The target is a bAvd-like domain-containing protein, with this sequence: MEDLKIRRKCEEMIAYGYVALRQFPKFERHVLAAEIRGSMWGVLRLIVVCNKRYHKKTTMQDLDAELDLLRSQVRTAFALQYIDLKKYETWSRHIDEIGRMIGGWFKSLSRGAGDA

The starting binder is a nanobody, numbered sequentially along its chain: QVQLVEYGGGSVQAGGYLRLSCVASGSLSDFLFIGWYRQAPGKERELVASIFEGTLLQYADSVKGRFTISRDNAKNTVYLQMNSLKPEDTAVYYCAAFLKKDSNRIYWGQGTQVTVSS

A model of the two together, with the target as the first chain:
């Protein structure tokens, strides 16, 4: 249930990211824009992998790192003025929401392990 | 923790000039980005001028040729020289910055009012 909700929110973030990426200069199409697309899909991939694995801790750490990479890339896109302030804030809210949900997911797994 | 404090706002006649200062609580070399935004009544906050990585200067089209961003690293201060001011430049001007090592946070100053009368 929580993994499905996180996956749905990640898909919503990716859809927003594609809208924002359309504004990037053509010379970034295969550079920063491509890297950001890769990072967004990487977050979704890691959510799916984390749900399928028995031992989730390493995959959760990779997921947290991938989300931080995405944050840094979006921040850099804003600093280079490829996206405006409103798009930066909206995209960042999507990313932060996913981060909070991942944190809750990890805590729920830890409580289950602690019950033994 | 970064504090940004703006100075130099005020009222001027069209065609006049002002210089804004943004004093940072830390070294300017710590910033990925530092610059100026403005917000006119009923409008969204917009970029005016910025410095990326201490070297790349960017300007809004509406201010190119009239405004100059510069810095004094010894004083941890970024300046906006505003020449040939127009009534359309009337806004609250905000200093904004990102740190190189902060993944998530834009730091904002309190804003300073610039009013340009006809």

Every structure here, and every effect on binding, comes from prediction rather than from an experiment at the bench.

We begin with L32Y, F52Q and N104S. In the binder, Leu32 of CDR1 rests on target Ala79, Phe52 of CDR2 covers Ala79 and Leu80, and Asn104 of CDR3 grazes Arg71, Arg75, Tyr88 and Asp96. The variant is a poorer predicted binder than its parent, the best design so far. It has no reliable pose, though polar glutamine plausibly suits the nonpolar Ala79 and Leu80 less well.

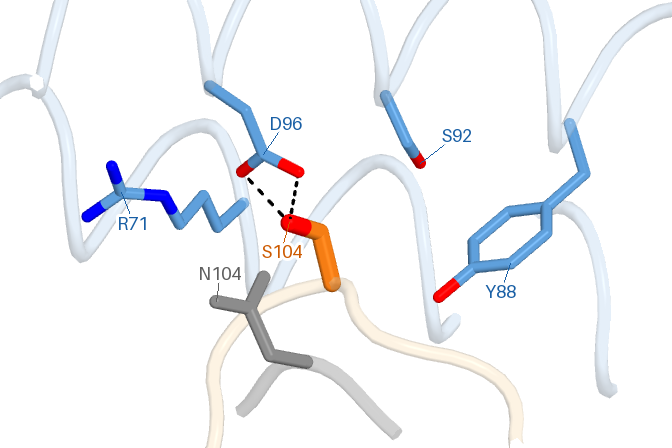
N104S near target Arg71, Tyr88, Ser92 and Asp96, with the old side chain gray, the new one orange and target residues blue. Each close-up shows one of several predicted models, with close polar atoms joined by dashes; some don't hold up in repeat predictions, and the text doesn't count them.

Step two makes L99P, K100L and I106N in CDR3. Binder Leu99 and Lys100 hydrogen-bond through their backbones to target Arg75, while Ile106 lies against Phe78 and Tyr88. The modelled interaction gets weaker, with no dependable placement. Proline may distort the loop, and asparagine offers those aromatic rings little nonpolar surface.

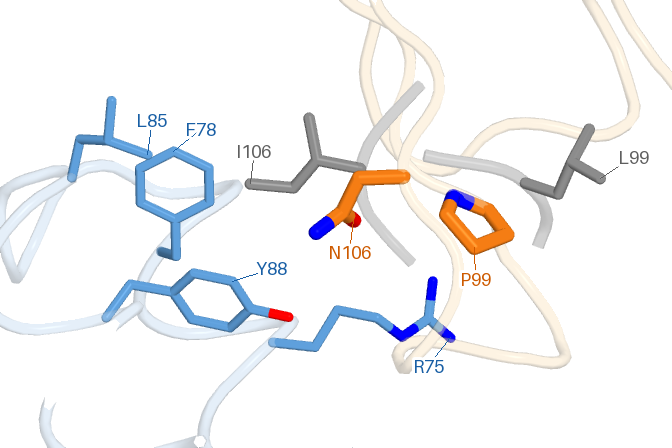
I106N and L99P, laid onto the parent's pose, with target Arg75, Phe78, Leu85 and Tyr88.

Next come L32P, F98D and I106L. Binder Leu32 touches target Ala79, Phe98 in CDR3 presses on Arg75, Phe78 and Tyr88, and Ile106 shares those two rings. This is a poorer predicted binder, and its position is uncertain. Burying aspartate's charge beside the rings could be costly.

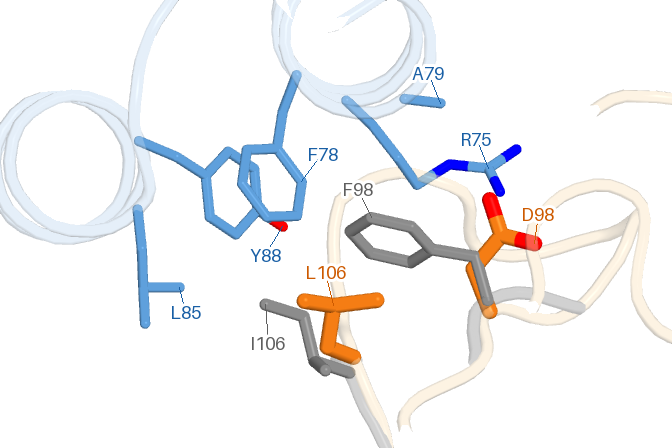
F98D and I106L on the parent's pose, beside target Arg75, Phe78 and Tyr88.

Step four tries L32D, F98Y and I106T, replacing the same binder side chains over target Ala79, Arg75, Phe78 and Tyr88. Predicted binding weakens, and no convincing complex emerges. Every edit adds polarity to a largely nonpolar contact, but we cannot separate their effects.

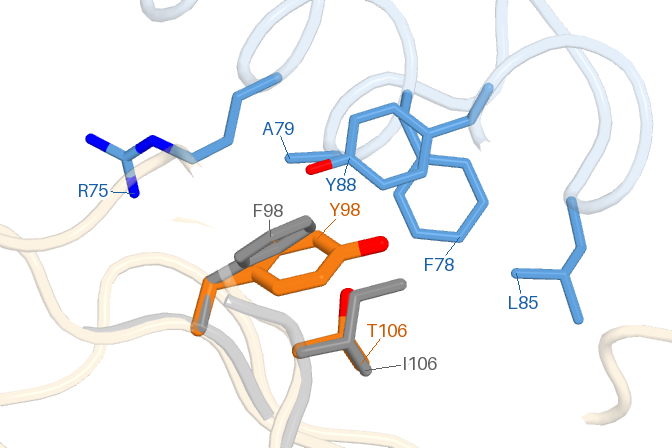
F98Y and I106T on the parent's pose, with target Arg75, Phe78 and Tyr88.

Now take Q58D and D102S. Gln58, in the binder's CDR2, hydrogen-bonds to the backbone of target Ala79 and leans on Gln81. Asp102, in CDR3, bonds to Arg75 through its own backbone. The result is a poorer predicted binder without a trustworthy pose, so the starting design remains the parent. One possible cause is that aspartate, unlike glutamine, cannot normally donate a hydrogen bond to a backbone carbonyl.

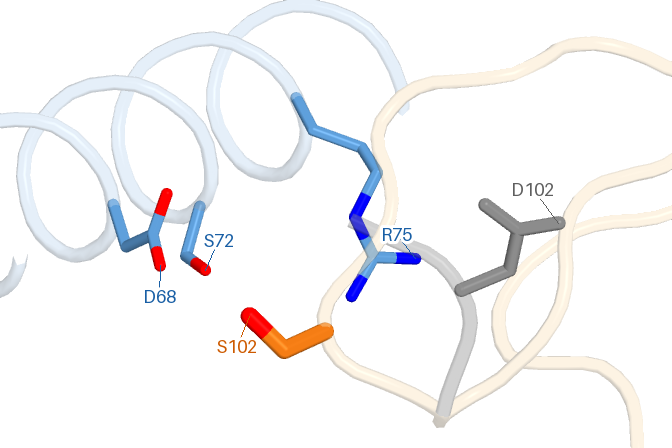
D102S on the parent's pose, near target Asp68, Ser72 and Arg75.

Step six combines F33W, F52Y and K100R. Binder Phe33, in CDR1, sits on target Ala79, Phe52 spans Ala79 and Leu80, and the Lys100 backbone holds Arg75. The modelled interaction gets stronger, and this variant becomes the parent. Trp33 and Tyr52 both meet Ala79, but Tyr52 misses Leu80, Arg100 only brushes Arg75, and binder Leu32 leaves Ala79. Tryptophan's broader ring may help, although these contacts do not explain the gain.

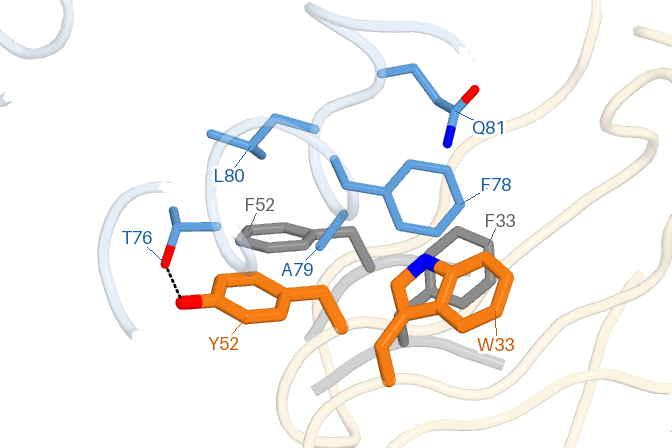
F52Y and F33W around target Thr76, Phe78, Ala79, Leu80 and Gln81.

On this parent we make Q58E, L99I and I106Y. Binder Gln58 bonds to the target's Ala79 backbone and now touches Leu80, Leu99 skims Arg75, and Ile106 lies on Phe78 and Tyr88. We get a much poorer predicted binder, with no settled pose. Glutamate, like aspartate, lacks the amide donor, and tyrosine may be too bulky at 106.

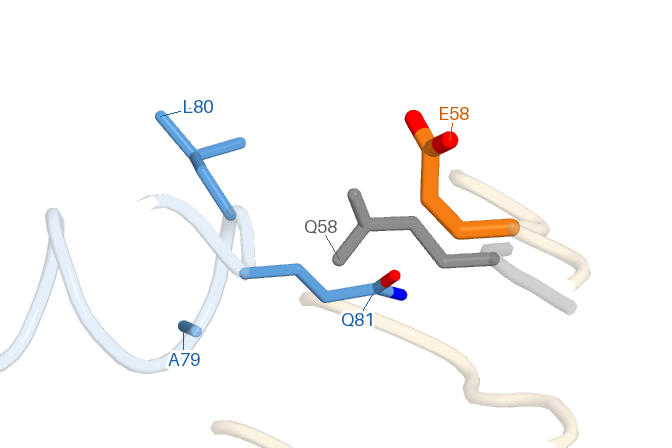
Q58E beside target Ala79, Leu80 and Gln81.

Step eight brings L32I, Y52E and N104H. Here binder Leu32 leans on target Arg75, Tyr52 covers Ala79, and Asn104 nestles against Tyr88 and Ser92, hydrogen-bonding to both. The modelled interaction gets far weaker, and the placement is unreliable. Glutamate brings charge to a nonpolar spot, while histidine may not fit where asparagine does.

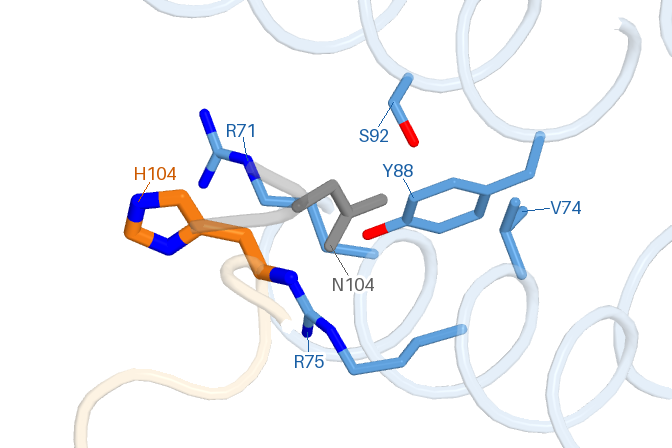
N104H among target Arg71, Val74, Arg75, Tyr88 and Ser92.

Then come F98R, S103E and I106L, all in CDR3. Binder Phe98 contacts target Arg75 and Phe78, Ser103 just reaches Arg75, and Ile106 meets Phe78 and Tyr88. Predicted binding weakens sharply. With no credible pose, repulsion between the new Arg98 and target Arg75 is only a guess.

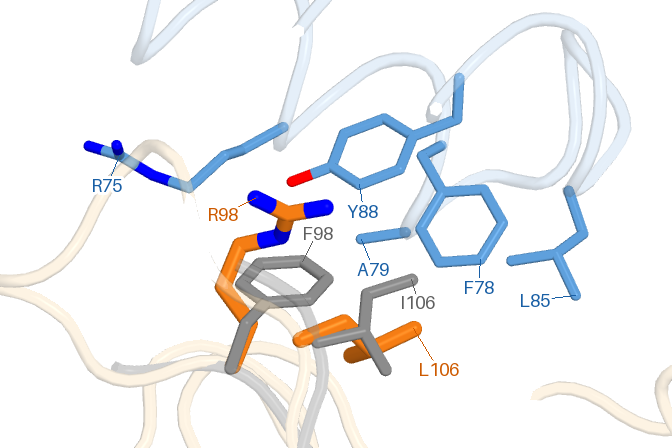
F98R and I106L on the parent's pose, with target Arg75, Phe78 and Tyr88.

Step ten pairs L32D with I106K, replacing the binder's leucine on target Arg75 and its isoleucine on Phe78 and Tyr88. This variant is a far poorer predicted binder and finds no dependable orientation. Aspartate near arginine sounds attractive, but both edits trade nonpolar packing for a charge that is probably costly to bury.

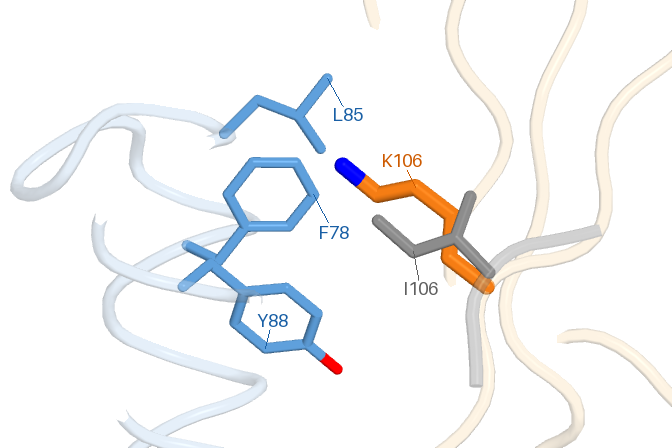
I106K on the parent's pose, facing target Phe78, Leu85 and Tyr88.

Consider now Y52F, F98N and D102G. Binder Tyr52 rests on target Ala79, Phe98 lies against Arg75 and Phe78, and Asp102 hardly reaches Arg75. The modelled interaction gets far stronger, and all three edits carry forward. Phe52 recovers Leu80, Asn98 stays against Arg75 while hydrogen-bonding to Tyr88, and the Gly102 backbone bonds to Arg75. A small neutral amide and a flexible glycine may let CDR3 settle closer around that arginine, though the credit belongs to the set.

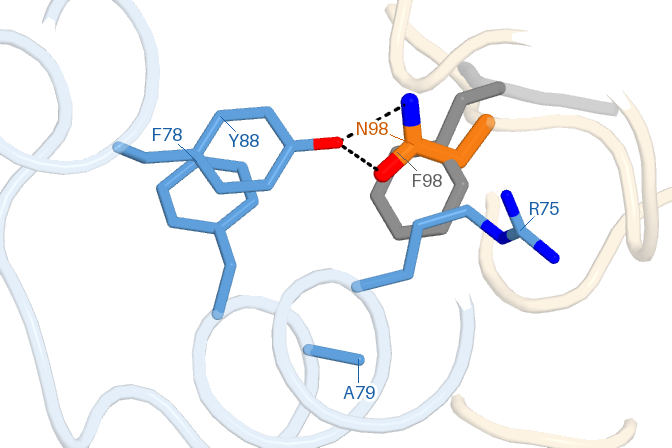
F98N with target Arg75, Phe78, Ala79 and Tyr88.

Step twelve is F52L, N98F and L99N. In the parent, binder Phe52 covers target Ala79 and Leu80, Asn98 touches Arg75 and bonds to Tyr88, and the Leu99 backbone bonds to Arg75. Out comes a much poorer predicted binder. Leu52 misses Leu80 and Asn99 merely grazes Arg75. Phe98 contacts Arg75, Phe78 and Ala79 but cannot make the Tyr88 bond. Elsewhere in the binder, Tyr37 gains target Leu85 while Trp33 loses Phe78. The added packing apparently cannot repay what is lost.

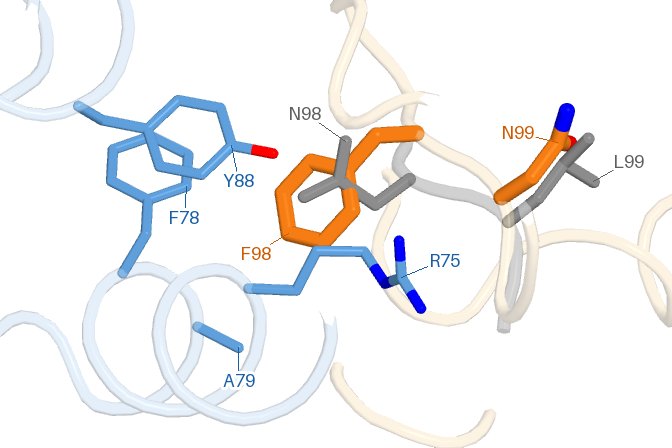
N98F and L99N near target Arg75, Phe78, Ala79 and Tyr88.

We turn to W33F, L56I and K101L. Binder Trp33 now spans target Phe78 and Ala79, whereas Leu56 in CDR2 only brushes Leu80, and Lys101 in CDR3 only brushes Arg75. The modelled interaction gets much weaker. Phe33 keeps Ala79 alone, Ile56 has no steady partner, Leu101 stays marginal, and binder Asn98 slips off Arg75. Since the other edits are peripheral, the smaller ring at 33 is the likeliest cause, though it is not tested alone.

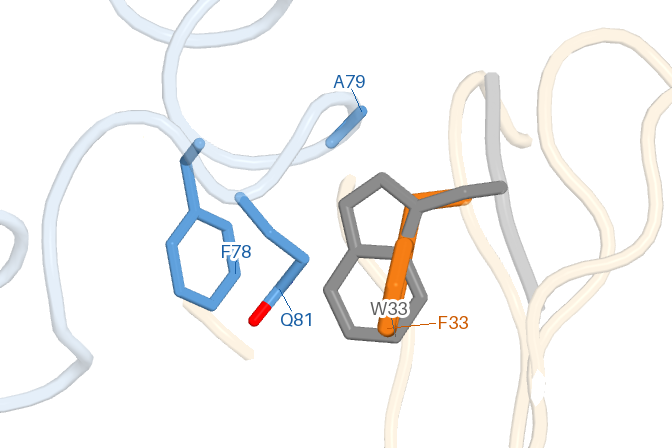
W33F against target Phe78, Ala79 and Gln81.

Step fourteen makes N98S, G102M and N104V. Binder Asn98 bridges target Arg75 and Tyr88, and the Gly102 backbone bonds to Arg75. Asn104 is tucked against Arg71, Arg75 and Tyr88, hydrogen-bonding to those residues and to Ser92. The variant is a far poorer predicted binder. Ser98 has no lasting contact, Met102 only skims Ser72 and Arg75, and Val104 retains just its packing on Arg71 and its backbone bond to Tyr88. Binder Lys101 and Ser103 gain backbone bonds to Arg75, and Gln58 picks up Gln81, but these seem not to replace the asparagines' polar network.

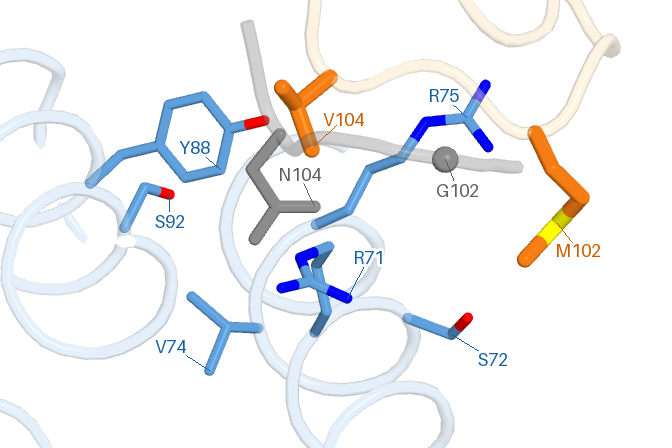
N104V and G102M among target Arg71, Ser72, Arg75, Tyr88 and Ser92.

Next are L32T and R100Y. Binder Leu32 leans on target Arg75, and Arg100 bonds to it through the backbone. Predicted binding gets weaker, so the parent stands. Thr32 and Tyr100 preserve both contacts, but binder Asn104 loses its bond to target Ser92. The loop may have shifted, though the contacts leave the cause unclear.

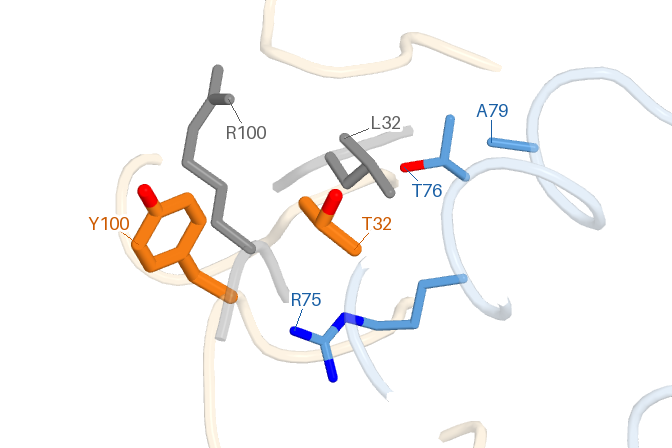
L32T and R100Y beside target Arg75, Thr76 and Ala79.

Step sixteen joins S103P with I106L. Binder Ser103 lightly touches target Arg71, Arg75 and Asp96, while Ile106 lies on Phe78 and Tyr88. This is a better predicted binder, and we keep it. The Pro103 backbone bonds to Arg75, and Leu106 reaches Glu89 as well as both rings. Binder Gly102 and Asn104 gain backbone bonds to Arg71 and Asp96 respectively, and Tyr37 meets Leu85, although Asn104 gives up its packing on Tyr88 and its Ser92 bond. Proline may stiffen a useful turn. I106L also appears in two weaker predicted binders, so its value may depend on its companions.

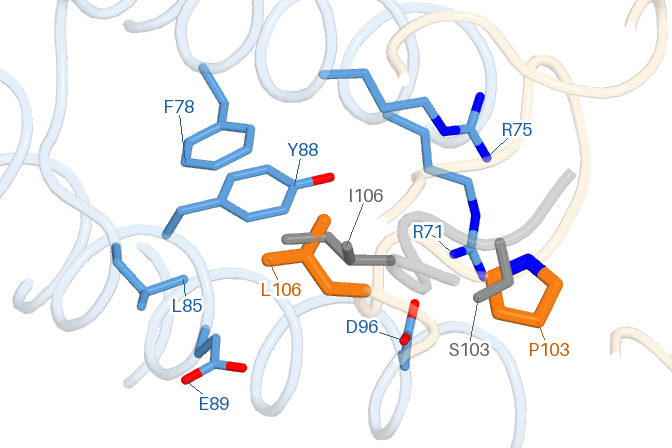
I106L and S103P with target Arg71, Arg75, Phe78, Tyr88, Glu89 and Asp96.

That variant is the best design overall, a far better predicted binder than the start, with a confidently modelled interface. It carries F33W, F98N, K100R, D102G, S103P and I106L, with position 52 back to phenylalanine: QVQLVEYGGGSVQAGGYLRLSCVASGSLSDFLWIGWYRQAPGKERELVASIFEGTLLQYADSVKGRFTISRDNAKNTVYLQMNSLKPEDTAVYYCAANLRKGPNRLYWGQGTQVTVSS

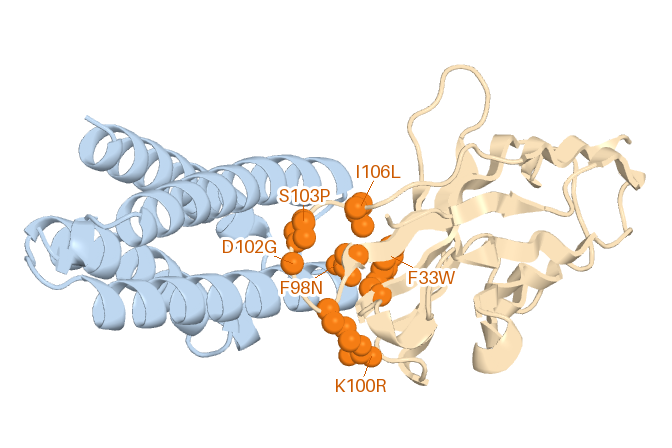
The whole final complex, with the target pale blue, the binder pale orange and side chains that differ from the start as orange spheres.

So what does this target want? Remembering that every edit comes with companions, the predictions favor a CDR3 that wraps target Arg75 in backbone hydrogen bonds, here from binder positions 99, 100, 102 and 103, with flexible glycine at 102 and rigid proline at 103. They favor small neutral amides nearby: binder Asn98 bonding to target Tyr88, and Asn104 bonding to Arg71 and Arg75.

Along the target's helices, the predictions favor nonpolar cover: binder Trp33 over Phe78 and Ala79, Phe52 over Thr76, Ala79 and Leu80, Leu32 against Arg75, and leucine or isoleucine at 106 against Phe78 and Tyr88. Binder Gln58 supplies an amide for the Ala79 backbone, while framework Tyr37 and Trp108 cover target Leu85.

The changes to avoid, by these predictions, are charge at binder positions 32, 52, 58, 98 or 106, smaller side chains at 33 or 52, polar ones at 106, and loss of either CDR3 asparagine. Above all, they favor meeting target Arg75 with backbone and neutral amides rather than with added acids.